The binder covers two neighbouring strands of CsgH, a curli-like amyloid fiber formation chaperone from Hymenobacter. This surface offers backbone groups for strand pairing, lined mostly by small or polar side chains.

Target sequence: MLQGGQAPSAPAACQAYLETRLEGNILTLRGQGQNNTAQPLHLRYELITSRQGQAGTSRNAQSGSVTLVPNHKTTLSQTSFNVSPADHYQVHLRLLDSNNHVLAHDSLLQ

Starting design, a 64-residue minibinder: MLEVTIDVPYTDGYVEIEMEQDGKKFKITIEFDEEGPYINIYVTVYLDDKVIFTKKARVPRELR

A model of the two together, with the target as the first chain:
């Protein structure tokens, strides 16, 4: 059986990373994309954050185009928001090709 | 009070922020559009799905 035009389960060409930092009541999210190939990758990214807490709810969506440097981890975006101990939040970072296929994803649930 | 700060690269992109508190729905959309040495920024603010503010700004692209 052949996979339709795609290589077998090879290591991923790129990876998505979410980094977080909490300073006082400010949570900072940094989205990064790693290019594991020797060629530039021209991709789109999506960073989606939702939060629910006593002050209310919020949803942040950010997207754009990016070129990932070969064999390099590139910072895509950074978002900060205030949090309290009772808040719940969910973060998704996606890297997408020109056909909107998700190539890599990272997420955080708190 | 909900506070959000977003750092964007100087390239085309899109940001949407939605907040809901006490039955009020607040939304901001921000579109970034490259134009030569400039970035055009289009901001739209909604309250309960009604546009209450729009603005266009042009800022120089920061070059490395």
């Amino acid at each position: 059986m052949l996979q339709g035009g795609q290589a077998p389960s090879a290591p991923a060409a790129c990876q998505a990373y979410l980094e977080t930092r909490l300073e006082g009541n400010i949570l900072t999210l940094r989205g990064q994309g790693q290019n594991n190939t020797a060629q530039p990758l021209h991709l789109r990214y999506e960073l989606i954050t939702s939060r629910q807490g006593q002050a209310g709810t919020s949803r942040n969506a950010q997207s754009g185009s990016v070129t990932l440097v070969p064999n390099h981890k590139t910072t895509l975006s950074q978002t900060s928001f205030n949090v309290s101990p009772a808040d719940h939040y969910q973060v998704h970072l996606r890297l997408l090709d020109s056909n909107n296929h998700v190539l890599a994803h990272d997420s955080l649930l708190q | 009070m909900l506070e959000v700060t977003i750092d964007v690269p100087y390239t085309d992109g899109y940001v949407e922020i939605e907040m809901e508190q006490d039955g009020k729905k607040f939304k901001i959309t921000i579109e970034f559009d490259e134009e030569g040495p400039y970035i055009n920024i289009y901001v739209t603010v909604y309250l309960d799905d009604k546009v209450i503010f729009t603005k266009k700004a042009r800022v120089p692209r920061e070059l490395r």

The binder's first strand pairs with target Q78, S80 and N82, and its second with target T57, R59, A61 and S63. All structures and outcomes here are computed, and none comes from an experiment. Each trial makes its swaps in the best design so far, and they carry forward only if it improves.

## Trial 1: positions 12 and 21

D12H+Q21L is predicted to bind worse than the starting design. Binder D12 lies in a loop grazing target G64 and S65, while binder Q21 hydrogen-bonds to the backbone of target A55. Leucine's side chain cannot make that bond, but the variant has no reliable placement, so the cause is uncertain.

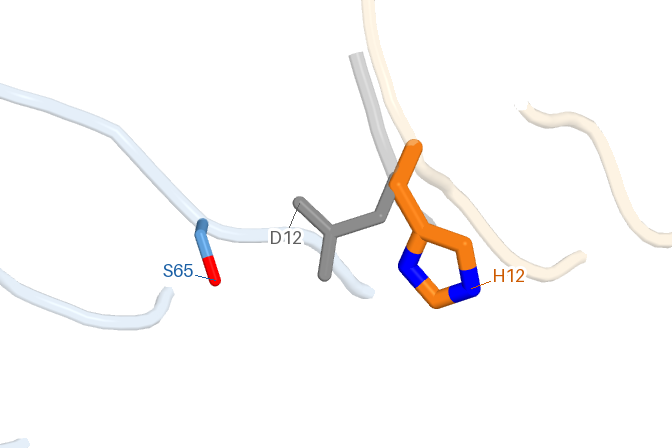
D12H near target S65, with the old side chain gray, the new one orange and the target blue. Throughout, dashed lines are the polar contacts of just the one model drawn; the description keeps to bonds found in a majority of the models.

## Trial 2: positions 17 and 18

With I17Y+E18P, predicted affinity falls sharply. Binder I17 rests against target N60, and binder E18 pairs with the backbone of target R59. The new complex is uncertain, but proline lacks the amide hydrogen used in strand pairing, and tyrosine may crowd the site.

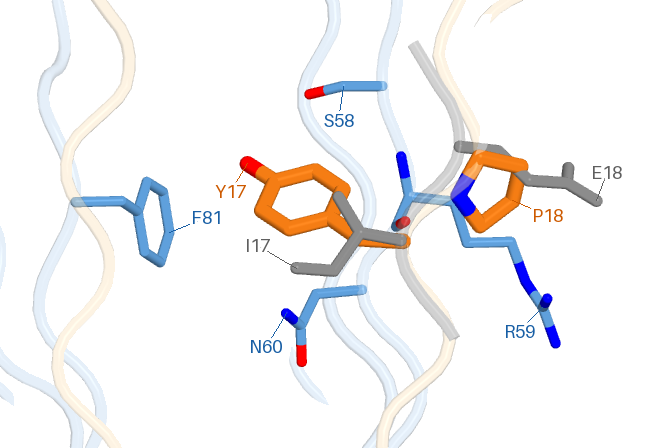
I17Y+E18P beside target S58, R59, N60 and F81.

## Trial 3: positions 3, 6 and 20

E3K+I6A+E20S is predicted to bind better and carries forward. Binder K3 keeps the backbone bonds to target N82 and now leans against it. Binder A6 settles against target Q62, which isoleucine only brushes, and binder S20 stays paired with target T57. Binder T5 gains hydrogen bonds to target N60, T79 and S80, perhaps because a smaller neighbour lets the strand approach.

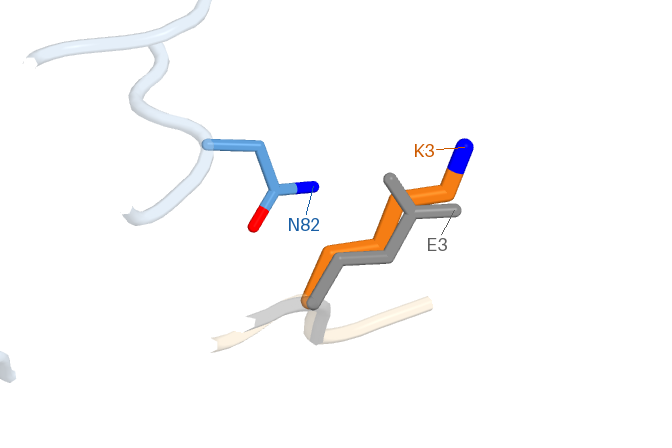
E3K beside target N82.

## Trial 4: positions 7, 8 and 13

D7N+V8Y+G13R is predicted to bind far worse. Binder D7 pairs with target Q78, binder V8 nestles against target Q62 and S77, and binder G13 skims target S63 and G64. The larger side chains may not fit, though no dependable complex shows this.

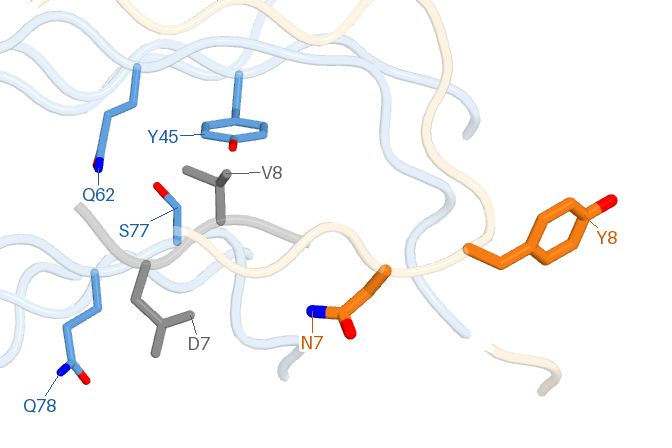
D7N+V8Y, laid onto the earlier design's pose, near target Y45, Q62, S77 and Q78.

## Trial 5: positions 6 and 20

Predicted affinity falls with A6I+S20E. The restored residues still meet target Q62 and T57, but binder L2 loses contact with target A55 and G56, and binder T5 loses its bond to target N60. Since binder K3 remains, at least one of the small residues, A6 or S20, appears to help.

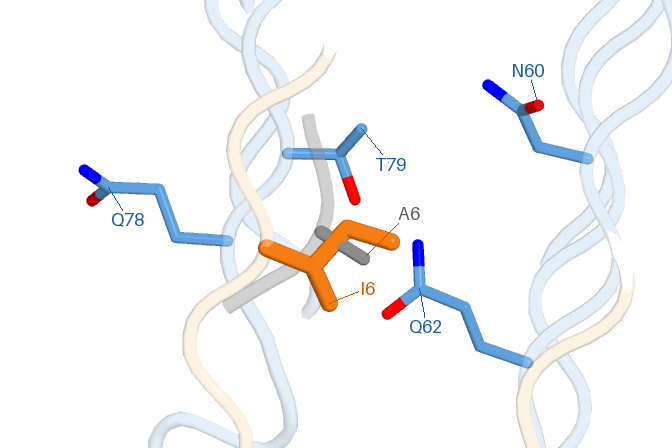
A6I among target N60, Q62, Q78 and T79.

## Trial 6: positions 16 and 21

Predicted affinity rises with E16T+Q21V, giving a new best design so far. Binder T16 keeps the pairing with target A61 but gives up a salt bridge to target R59, and binder V21 gives up the hydrogen bond to target A55. Gains nearby may compensate: binder T11 bonds to the backbone of target S65, and binder Y14 lies against target A61 and S63.

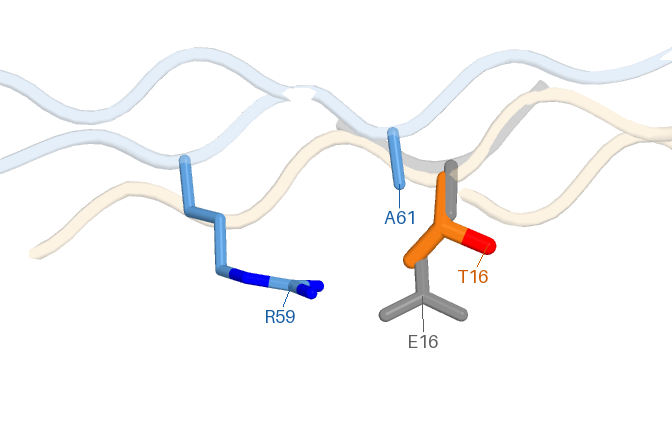
E16T beside target R59 and A61.

## Trial 7: positions 18 and 19

E18S+M19D lowers predicted affinity steeply. In the best design so far, binder E18 supplies the salt bridge to target R59, while binder M19 lightly meets target T57 and S58. Losing the bridge or replacing a hydrophobic residue with a charge could hurt, but the variant cannot be placed confidently.

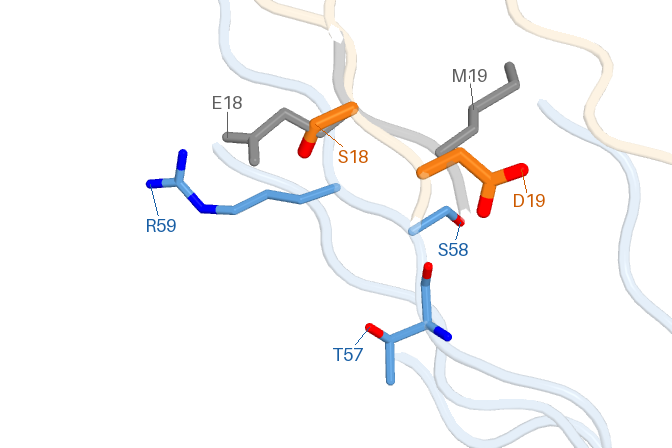
E18S+M19D along target T57, S58 and R59.

## Trial 8: positions 2 and 21

L2M+V21E is predicted to bind worse. Binder L2 sits against target R51, A55, G56 and T57, and methionine keeps all but A55. Binder E21 only grazes target A55 and G56. Leucine's branched shape may fit better, or the added charge may be unwelcome.

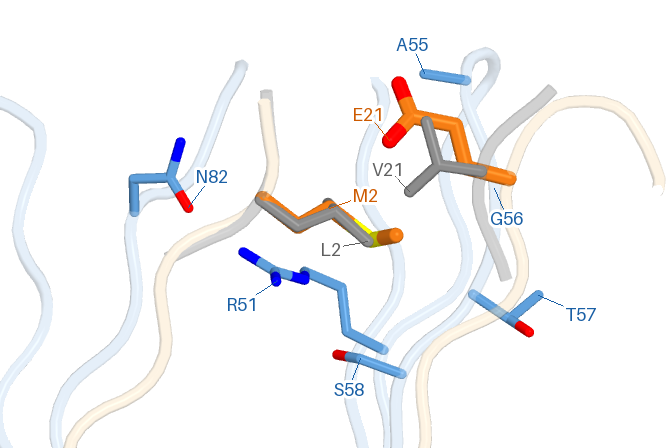
L2M+V21E near target R51, A55, G56 and T57.

## Trial 9: positions 12 and 19

D12I+M19D is predicted to bind far worse, with no trustworthy bound structure. Beforehand, binder D12 shares a backbone hydrogen bond with target S65, and binder M19 hardly reaches the target. M19D has now accompanied two large losses, hinting that aspartate disturbs the binder's strand, although neither trial isolates it.

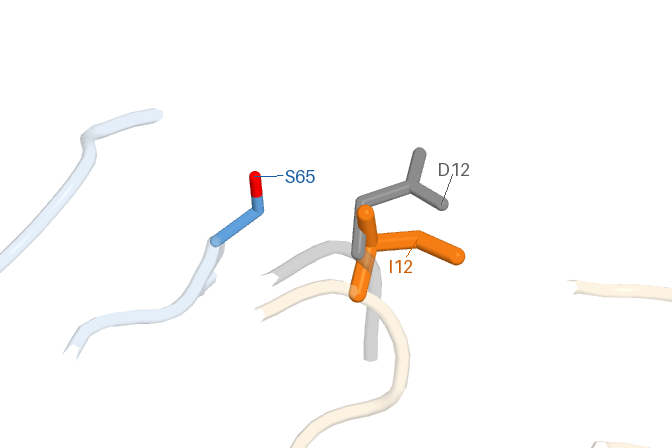
D12I beside target S65.

## Trial 10: positions 3 and 9

Predicted affinity drops sharply with K3R+P9I. Binder K3 bonds to target N82 through its backbone, and binder P9 skirts target Y45, L76 and S77. Arginine keeps the charge, so losing proline's restraint on the loop is a plausible cause, though the variant's placement is unresolved.

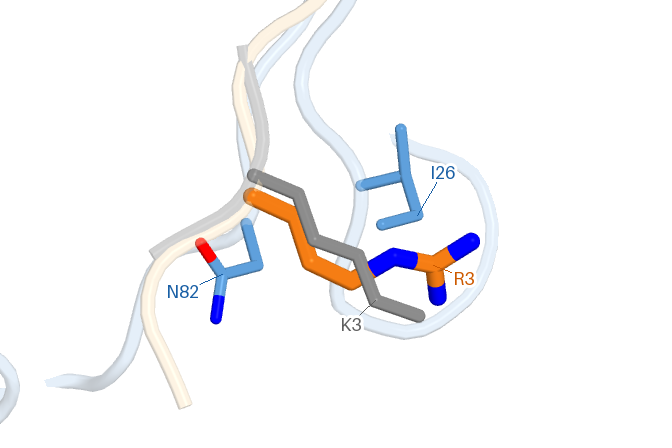
K3R near target I26 and N82.

## Trial 11: positions 14 and 16

Y14F+T16E is predicted to bind better, and both swaps are kept. Binder E16 regains its salt bridge to target R59 as binder E18 loses its own. Binder F14 stays paired with target S63 but lacks tyrosine's close contact with target A61 and S63. Position 16 may be the better place for the bridge, though Y14F could also explain the gain.

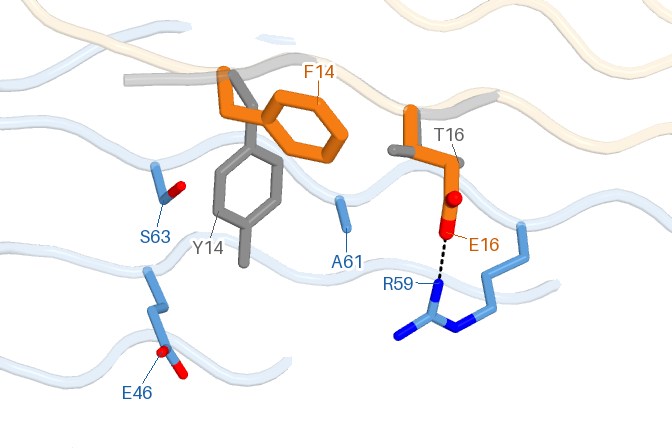
Y14F+T16E near target E46, R59, A61 and S63.

## Trial 12: positions 6 and 13

A6S+G13T brings a large fall in predicted affinity and leaves the complex uncertain. Binder A6 fits against target Q62, and binder G13 passes target S63 and G64. Serine may bury an unpartnered hydroxyl, or threonine may resist a backbone shape that glycine allows.

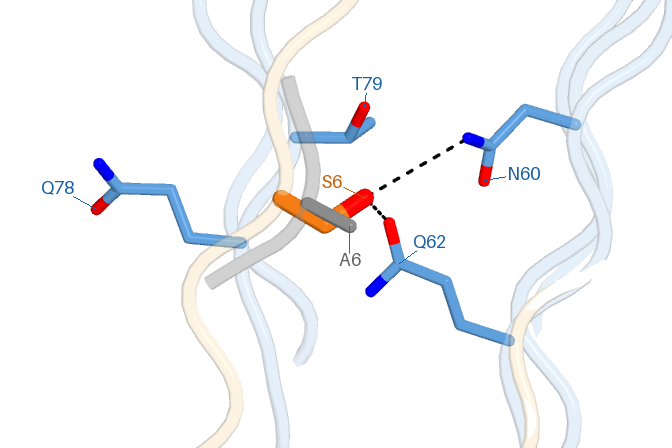
A6S among target N60, Q62, Q78 and T79.

## Trial 13: positions 3 and 18

K3Y+E18Q leaves predicted affinity about unchanged and is not kept. Backbone pairing holds at both positions, and binder Y3 reaches the target's hydrophobic I26 and F81. Losses may offset this, as binder L2 leaves target T57 and binder T5 loses a hydrogen bond to target S80.

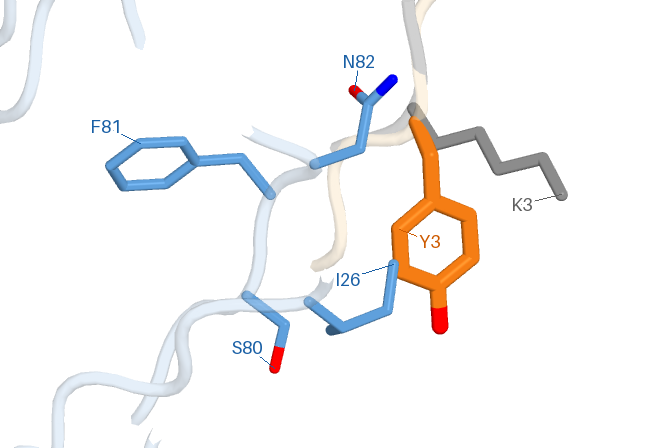
K3Y near target I26, S80, F81 and N82.

## Trial 14: positions 18 and 19

E18D+M19Y is predicted to bind far worse. Binder D18 gains a salt bridge to target R59 and binder Y19 presses against target S58, while binder I17 loses contact with target N60. That loss may matter, but the contacts do not readily explain so large a fall.

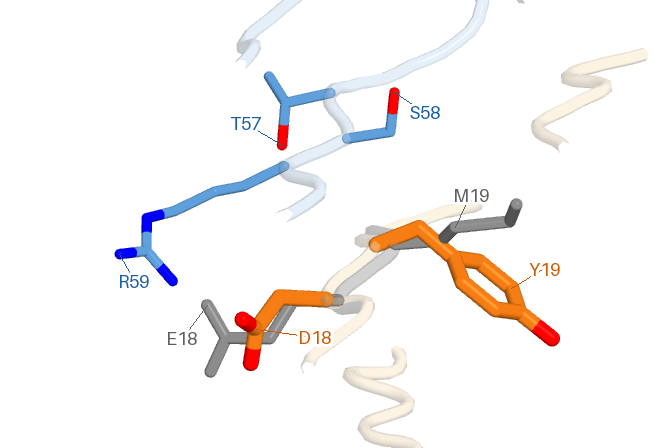
E18D+M19Y along target T57, S58 and R59.

## Trial 15: positions 7 and 16

With D7F+E16K, predicted affinity falls steeply. Backbone pairing survives, but binder F7 lacks aspartate's snug contact with target Q78. Binder K16 loses the salt bridge and puts a positive charge near target R59, which probably repels it.

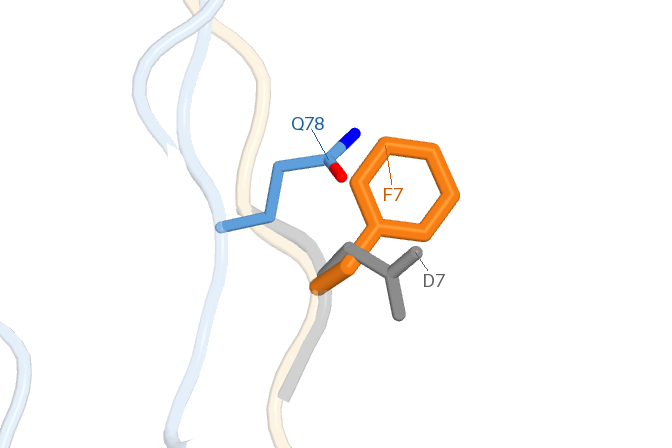
D7F beside target Q78.

## Trial 16: positions 2 and 18

L2Y+E18N is predicted to bind much worse. Binder Y2 hydrogen-bonds to target S58 but abandons target A55, G56 and T57, while binder N18 stays paired with target R59. Binder V4 and A6 lose their contacts with target N60 and Q62, suggesting that the bulky ring shifts the first strand.

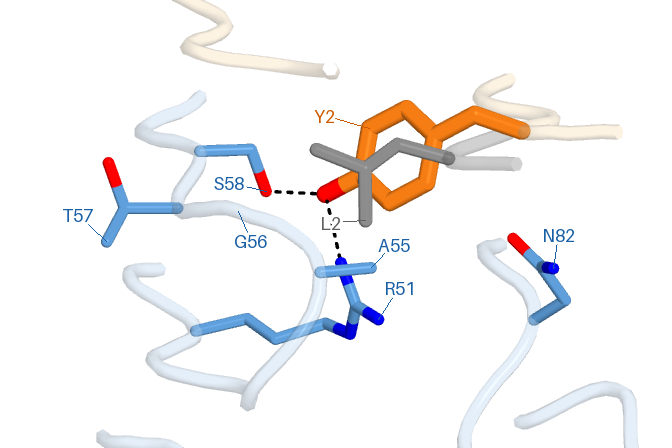
L2Y near target R51, A55, G56, T57 and S58.

## Trial 17: positions 14, 18 and 19

F14N+E18Q+M19H lowers predicted affinity. Binder N14 and Q18 keep their backbone pairing. Binder H19 bonds to the backbone of target A55 and T57 and rests on target G56, the very residues that binder L2 loses. Histidine may be displacing a more useful contact.

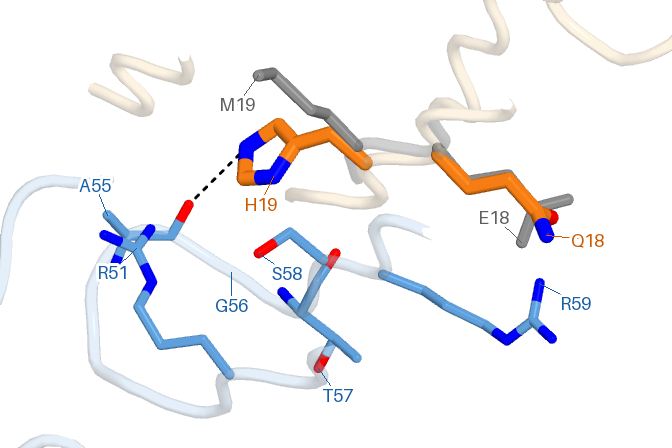
M19H+E18Q near target A55, G56, T57 and R59.

## Trial 18: positions 3, 7 and 16

K3S+D7I+E16R is predicted to bind worse. Binder S3 keeps its backbone bonds but no longer leans on target N82, while binder I7 preserves the contacts with target Q78. Binder R16 forfeits the salt bridge to target R59, again suggesting that a positive charge suits this position poorly.

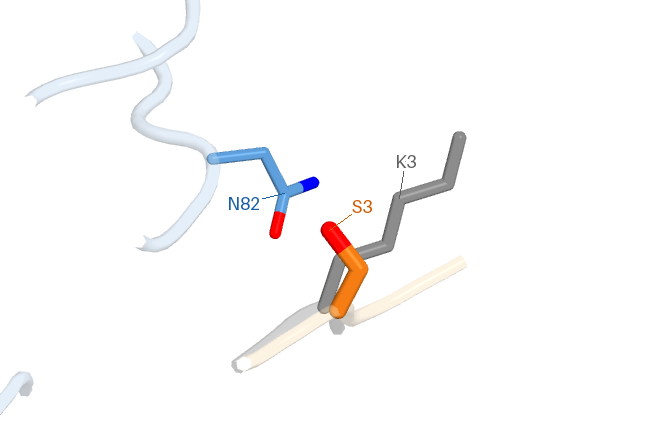
K3S beside target N82.

## Trial 19: positions 5, 7 and 18

Predicted affinity falls sharply with T5H+D7N+E18H. Binder T5 hydrogen-bonds to target T79 and to both the backbone and side chain of target S80. Binder D7 and E18 pair with target Q78 and R59. Histidine probably cannot stand in for threonine's compact hydroxyl, but without a reliable complex the cause stays open.

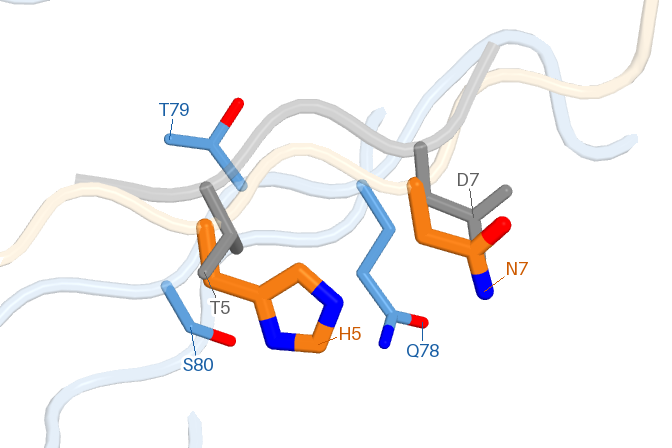
T5H+D7N along target Q78, T79 and S80.

## The resulting design

The best design overall comes from trial 11. It differs from the start by E3K+I6A+Y14F+E20S+Q21V and is predicted to bind far better, with a confidently modelled interface.

Final sequence: MLKVTADVPYTDGFVEIEMSVDGKKFKITIEFDEEGPYINIYVTVYLDDKVIFTKKARVPRELR

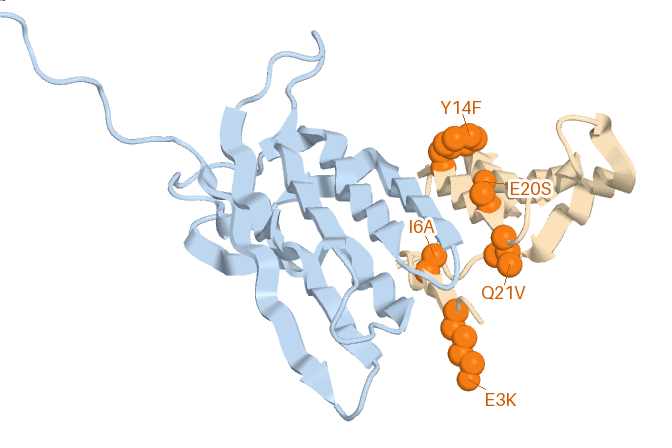
The final complex, with the target pale blue, the binder pale orange and side chains that differ from the start as orange spheres.

## What this target wants

The predictions favor backbone pairing along both target strands: binder positions 3, 5 and 7 with target N82, S80 and Q78, and binder positions 14, 16, 18 and 20 with target S63, A61, R59 and T57.

Side-chain preferences are inferences, because the swaps come in groups. In the binder, the predictions favor leucine at 2 against the target's A55 loop, threonine at 5 for hydrogen bonding, and glutamate at 16 facing target R59. Compact hydrophobic residues (binder V4, A6, V8, V15 and I17) suit the surface around target N60 and Q62. Serine at 20 and valine at 21 accompany gains, and position 3 appears to accept lysine or tyrosine.

The predictions disfavor proline within the second strand, positive charge at 16, bulky rings at 2, 8 or 17, and replacing binder G13 or M19. Binder residues that scarcely reach the target, including P9, may still shape the fit, and a new contact tends not to raise predicted affinity when it displaces binder L2 or I17.